Minibinder design against a streptococcal DUF3284 protein

The site on this target, a DUF3284 domain-containing protein from Streptococcus, mixes aromatic and aliphatic side chains with glutamines, serines and charged groups, spread over helices, strands and loops. A binder has to cover the greasy patches while finding partners for the polar groups it shields from water. All structures and changes in binding described here came from computational prediction, and none was measured in the lab.

Target sequence: MEIIKTADVSITALFQVVTDSLKRDYHENTLKKLTDEAIVPGLNYIKTFGSSQQHQIKVVVENFDAPNQYVVSFHSNRGKQTISYHFKALEANKTLIAYAQDLQASDIFQKGNRFLMNTVFKKSIEKQTQAQLDALVMHAKDLDTSEKERQS

Starting binder, 89 residues: MTKEEKKKEKTLIYLGAILKALGFLDPDEEVKEALKKVGIDPDGDDVKLEPTEESVEILKKAFKKVMKIDFGIDFDIKYFDKAVDEEVE

In silico complex, binder last:
Amino acid sequence: MEIIKTADVSITALFQVVTDSLKRDYHENTLKKLTDEAIVPGLNYIKTFGSSQQHQIKVVVENFDAPNQYVVSFHSNRGKQTISYHFKALEANKTLIAYAQDLQASDIFQKGNRFLMNTVFKKSIEKQTQAQLDALVMHAKDLDTSEKERQS
Amino acid sequence: MTKEEKKKEKTLIYLGAILKALGFLDPDEEVKEALKKVGIDPDGDDVKLEPTEESVEILKKAFKKVMKIDFGIDFDIKYFDKAVDEEVE
């Protein structure tokens, strides 16, 4: 899946949402603080789910080229998902967003993957992805507003 | 769009997010129970989606657990909720 859109927000604010999300998730799963200097390609950690922490995903930062690129992959015993964000400043407050997602699932889930192959759910996944990108832009706009108030 | 059509659309958006994550990971028991409450048996063939206000709220809680995996980033769910509301307008 690939989506390209233009957003009326700075590239700096967009990438700050990315950086804040990574730092928060790293701390939640490792109990350690992630510094800007430690965010490099190959950075990884284990993300756990459930009360017993029996469900584990390895998170790998495949690329981190601020403020233009963030590529992250999620690895499980059933597959791999890679998510890519590319940002390009068109103007000071106008940014092109290129989003890409590649899901490689195991054969076990492919046999049970009838929900994802349903036309209704495919349309819902597309709308959900658009909503997520709009949410990213809304969050980034809130950061830009706060930044302008601090500078003015 | 009617109130019931908007509710169904919101349910499908949140459900789609959860199902996307299940393409490559095992659901925990809380996610499985959330799916069953909205008429989806993750271990069976039955799909009887019943979109209610309760089903939307149940799916939102389950989605919060998988948001980072689905999109590579997360943020305050209020932004996603607002974006979903705009998609169904």

The starting binder engaged the target through its first, third and fourth helices and adjoining loops. Each round introduced mutations into the incumbent, the best design up to that point, and was compared with it.

Round 1 tested K20D, and predicted affinity decreased sharply. The lysine, in binder helix 1, had packed against and hydrogen-bonded to target Q101. Aspartate is shorter and oppositely charged, so it probably could not fill that role, but the variant gave no reliable pose to inspect.

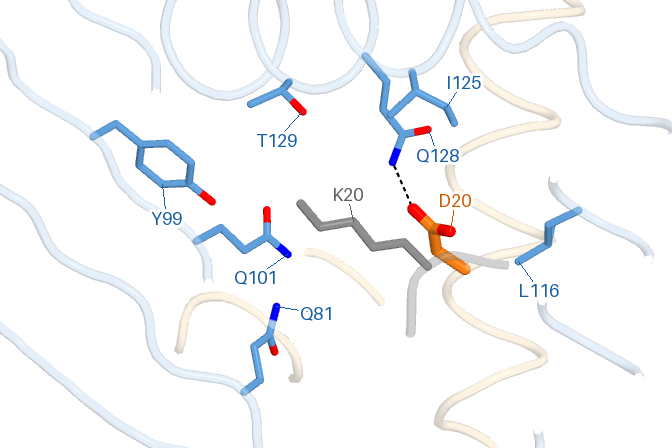
Binder K20D near target Q101, I125 and Q128, with the old side chain in gray, the new one in orange and target residues in blue. Each close-up shows one of several predicted models, with close polar atoms joined by dashes; the discussion ignores those that don't recur across predictions.

In round 2, F75W underperformed in silico. The loop phenylalanine had rested on target A135 and H139, whereas tryptophan hydrogen-bonded to target S124 in a different binding pose. The larger ring may not have fitted the original site.

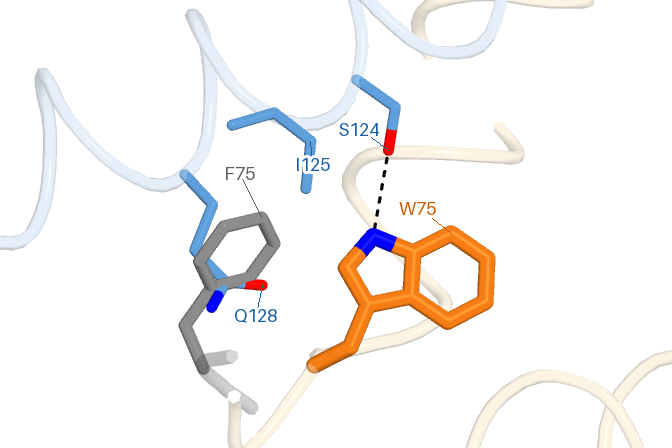
F75W near target S124, I125 and Q128, with the old binder laid onto the new pose.

K68S, in round 3, was predicted to be neutral and was not kept. The helix 3 lysine had hydrogen-bonded to target S21 and packed on D25, K47 and F74. Serine made do with a hydrogen bond to target K47, suggesting that the long side chain contributed little overall.

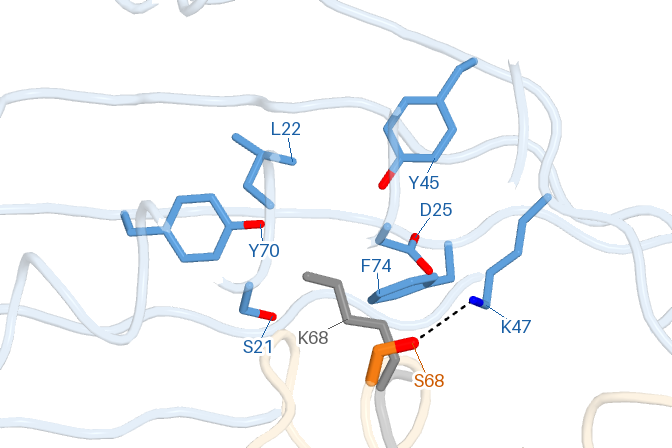
K68S near target S21, D25, K47 and F74.

Round 4 combined D74Y+A83E+E87Y and scored below the incumbent. Binder position 74 gave up a salt bridge with target R24 to pack on V17, A135, L136 and H139, among others, and the pose shifted. In helix 4, Y87 rested on target K127 and escaped the like charge of D134, but E83 placed a new carboxylate beside that same aspartate. The lost salt bridge and the new repulsion were both plausible costs, though neither was tested alone.

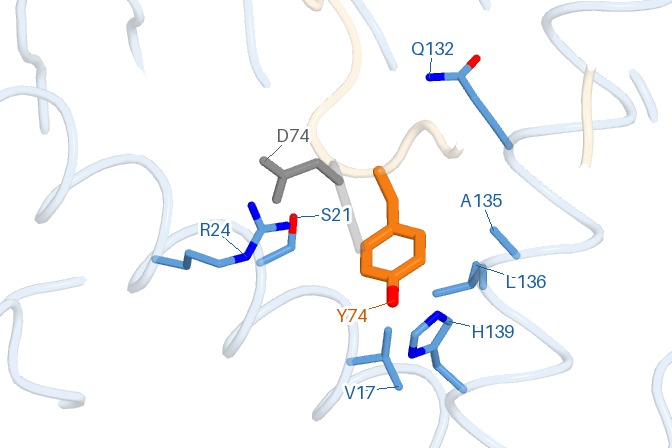
D74Y near target S21, R24, A135, L136 and H139.

The round 5 set, L12F+D28A+Y79L, was computed to be strongly unfavorable, and no dependable pose emerged. Binder L12 had packed on target V120 and F121, while D28 had only grazed the target. Binder Y79 had lain along target A135, M138 and H139 and hydrogen-bonded to D142, which a leucine side chain cannot do. Blame could not be assigned to any one mutation.

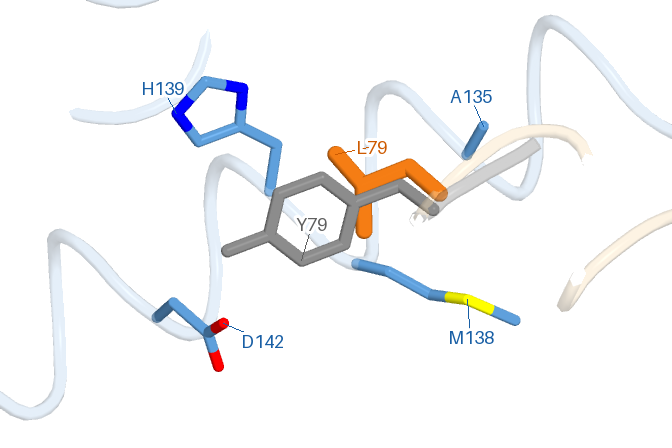
Y79L near target A135, M138, H139 and D142, with the variant laid onto the earlier design's pose.

With F24K in round 6, predicted affinity increased, and the variant became the incumbent. The helix 1 phenylalanine had spread over target F74, S76, G79, Q81 and L103. Lysine packed on target I57 and F74 and retained the backbone hydrogen bond to S76. The pose shifted, moving binder L12 and L15 off target F121 and onto S124. A slim, flexible chain can pack through its methylene groups, and it may have let the helix settle in a way the ring did not.

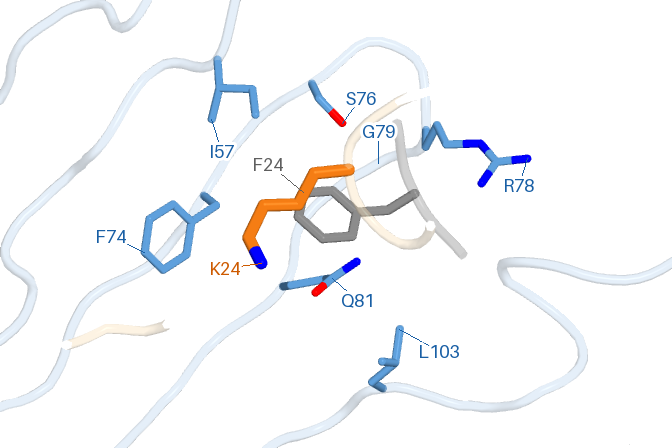
F24K near target I57, F74, S76 and Q81.

Round 7 tried K20I, which scored far below the new incumbent. In the shifted pose, binder K20 hydrogen-bonded to target Y99, Q101, Q128, T129 and Q132, and packed on L103 and I125. Of these, isoleucine retained only the I125 packing. Together with K20D, this suggested that the pocket needed a long side chain tipped with a hydrogen-bond donor.

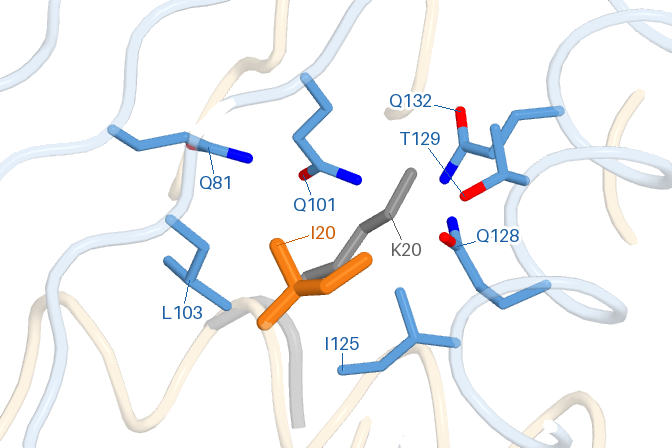
K20I near target Q101, I125, Q128, T129 and Q132.

G44S was predicted to be deleterious in round 8. Neither residue at this loop position made steady contact with the target, yet the pose changed. Glycine may have allowed a backbone shape that serine disfavors, but the contacts offered no explanation.

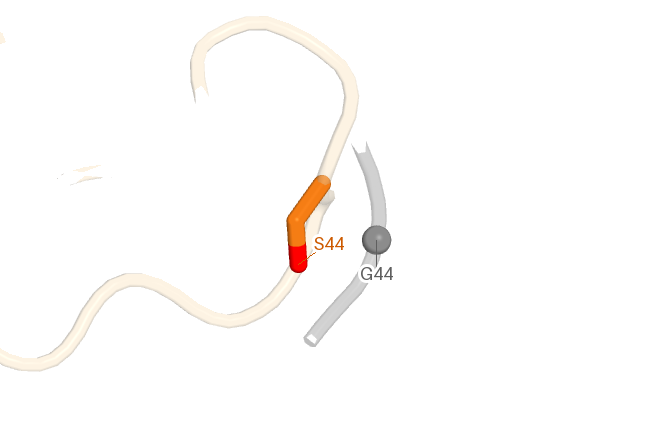
G44S, with the old binder laid onto the new pose and no target residue close enough to draw.

In round 9, K24F+G44S+D45E underperformed the incumbent in silico. The restored phenylalanine packed on target G79, Q81 and L103 in place of I57 and F74. Binder S44 remained out of contact, and loop position 45 went from brushing target N113 to brushing R114. The pose shifted, and binder K20 lost its hydrogen bond to target Y99. Since G44S had already been unfavorable alone, the result said little about the other mutations.

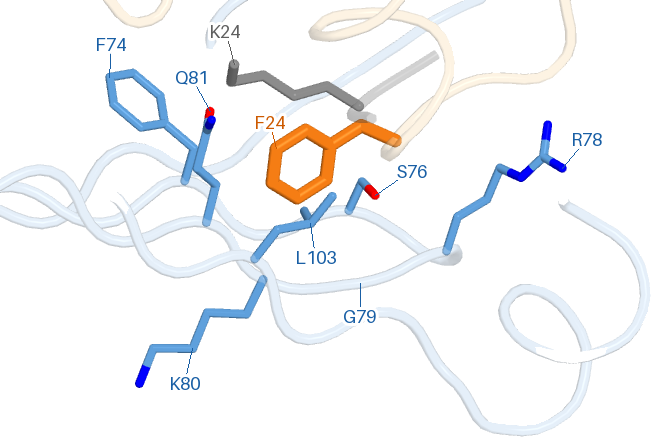
K24F near target S76, G79, Q81 and L103.

Predicted affinity decreased with G23W+F75Y+A83M in round 10. Binder G23, in helix 1, had made a backbone hydrogen bond to target Q81, while tryptophan there merely skimmed R78. In a different pose, binder position 75 moved from target Q132 to S124 and Q128, and position 83 left A131, D134, A135 and M138 for V120, S124 and K127. Added bulk may have displaced the binder, though the responsible site was not isolated.

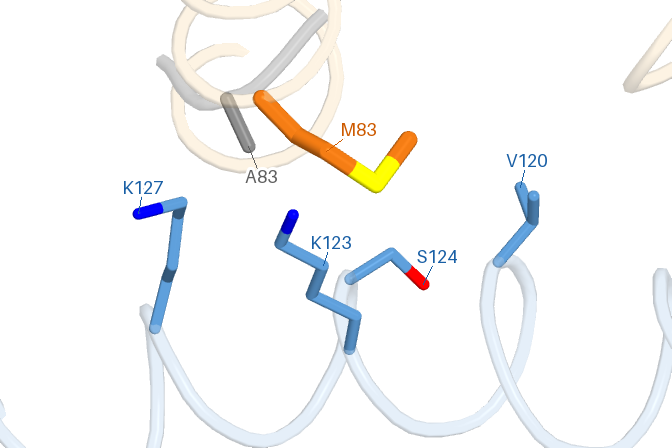
A83M near target V120, S124 and K127, with the old binder laid onto the new pose.

Round 11 introduced L15S+F71Q+I73M, which outperformed the incumbent in silico and replaced it. Binder F71 had made only glancing contacts, whereas glutamine in this loop packed on target D25 and hydrogen-bonded to Y45 and Y70. The other mutations loosened contacts: position 15 kept only a light touch on target S124, and position 73 gave up packing on V18, Y85 and L136. Elsewhere, binder P42, D45 and V47 engaged target F109, N113 and V120, respectively, while binder D74 lost its salt bridge. Pairing an amide with tyrosine hydroxyls was a plausible source of the gain, but the credit belonged to the set.

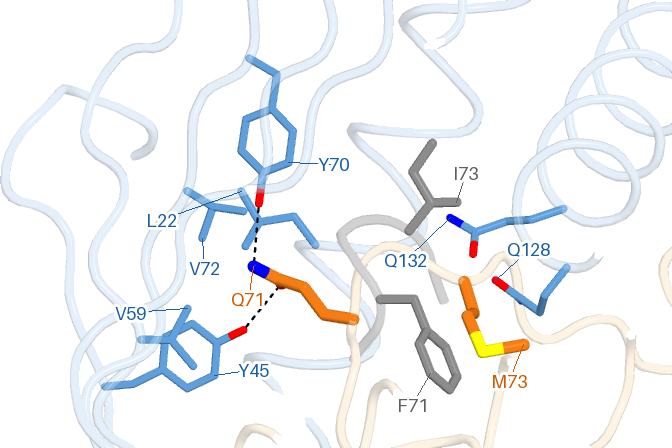
F71Q and I73M near target Y45, Y70, Q128 and Q132, with the old binder laid onto the new pose.

D45E alone, in round 12, was computed to be unfavorable. Glutamate preserved both the packing on target G112 and the backbone-to-backbone hydrogen bond with N113. Binder L22 lost its packing on target I108, but the local contacts did not explain why an extra methylene hurt.

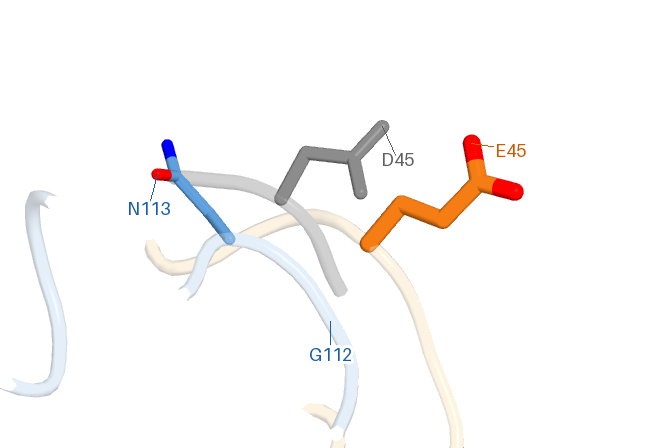
D45E beside target G112 and N113.

Round 13 tested D70L, which was predicted to be strongly deleterious. The loop aspartate had scarcely reached target I83, and leucine scarcely reached R78 in a different pose. Direct contacts could not account for so large a loss, so the aspartate may instead have helped shape the binder's loop.

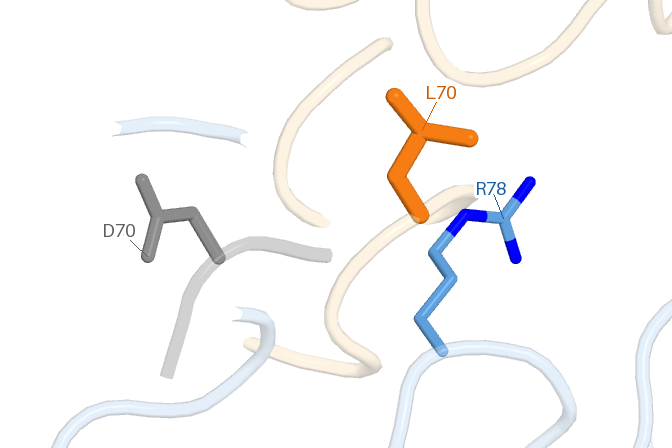
D70L near target R78, with the old binder laid onto the new pose.

The reversion K24F scored below the incumbent in round 14. Phenylalanine packed more widely than lysine, adding target G79, K80 and L103 among others, but lost the hydrogen bond to Q81. Binder L12 also came off target K123 and S124, and binder K20 stopped packing on Q101. This agreed with round 6 and suggested that the ring's broader packing came at the expense of the rest of helix 1.

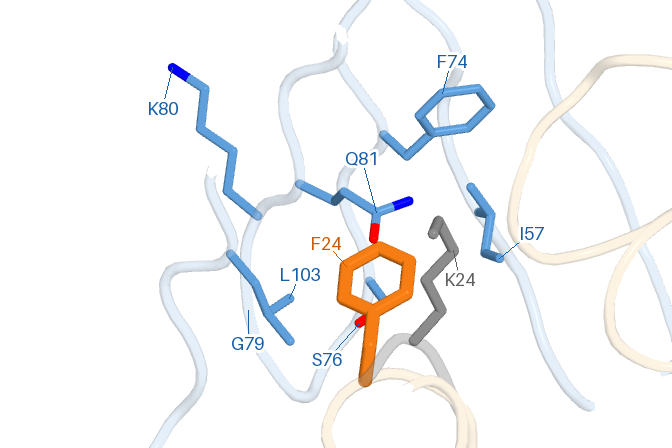
K24F near target I57, F74, Q81 and L103.

In round 15, K20Q+D45E+M73L brought a large decrease in predicted affinity. Of the lysine's network, glutamine kept only the hydrogen bond to target Q101. Binder E45 exchanged its contacts with target G112 and N113 for a salt bridge with R114, and binder L73 packed on target S21 and Y85. Losing the lysine was the likeliest main cause, given the earlier substitutions there, although D45E had also been unfavorable alone.

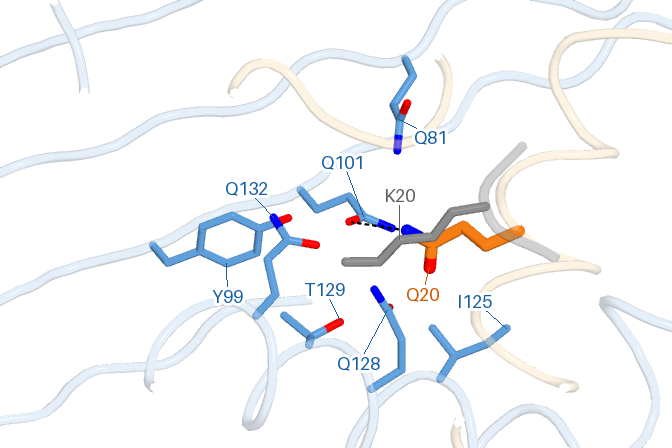
K20Q near target Q101, Q128, T129 and Q132.

The best design overall came from round 11 and carried L15S+F24K+F71Q+I73M. It scored far above the starting binder, and its interface was predicted with confidence.

Final binder: MTKEEKKKEKTLIYSGAILKALGKLDPDEEVKEALKKVGIDPDGDDVKLEPTEESVEILKKAFKKVMKIDQGMDFDIKYFDKAVDEEVE

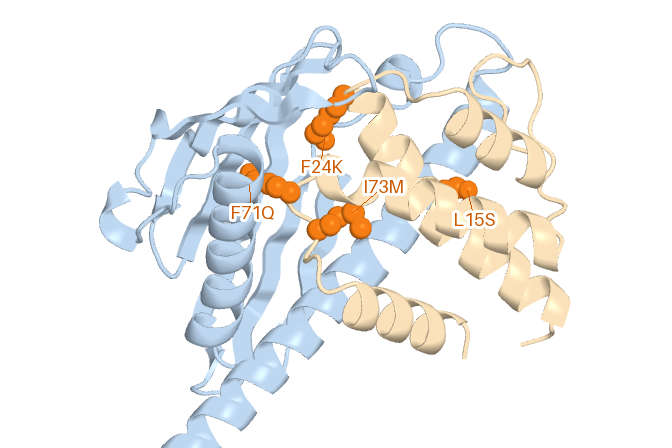
The whole final complex, with the target in pale blue, the binder in pale orange and the side chains that differ from the start as orange spheres.

Above all, the predictions favored lysine at binder position 20, long enough to pack on target L103 and I125 while hydrogen-bonding to Q101, Q128, T129 and Q132. At binder position 24 they preferred lysine to phenylalanine against target I57, F74 and Q81. Polar Q71 beside target Y45 and Y70 was favored as part of a set with S15 and M73. The best model also covered the hydrophobic patch at target I108, F109, M117, V120 and F121 with binder L19, L22, I40, P42 and V47. Its helix 4 placed Y79 against target H139 and D142 and a small A83 against A131 and A135, although these positions were never tested singly. The side chain at binder position 68 appeared to tolerate shortening.

The predictions argued against replacing binder K20, enlarging F75 to tryptophan, or making the loop mutations G44S, D45E and D70L, even though those loop residues made little or no contact. On weaker evidence from combined mutations, they also discouraged bulk at binder positions 23 and 83 and an acidic side chain at 83, beside target D134.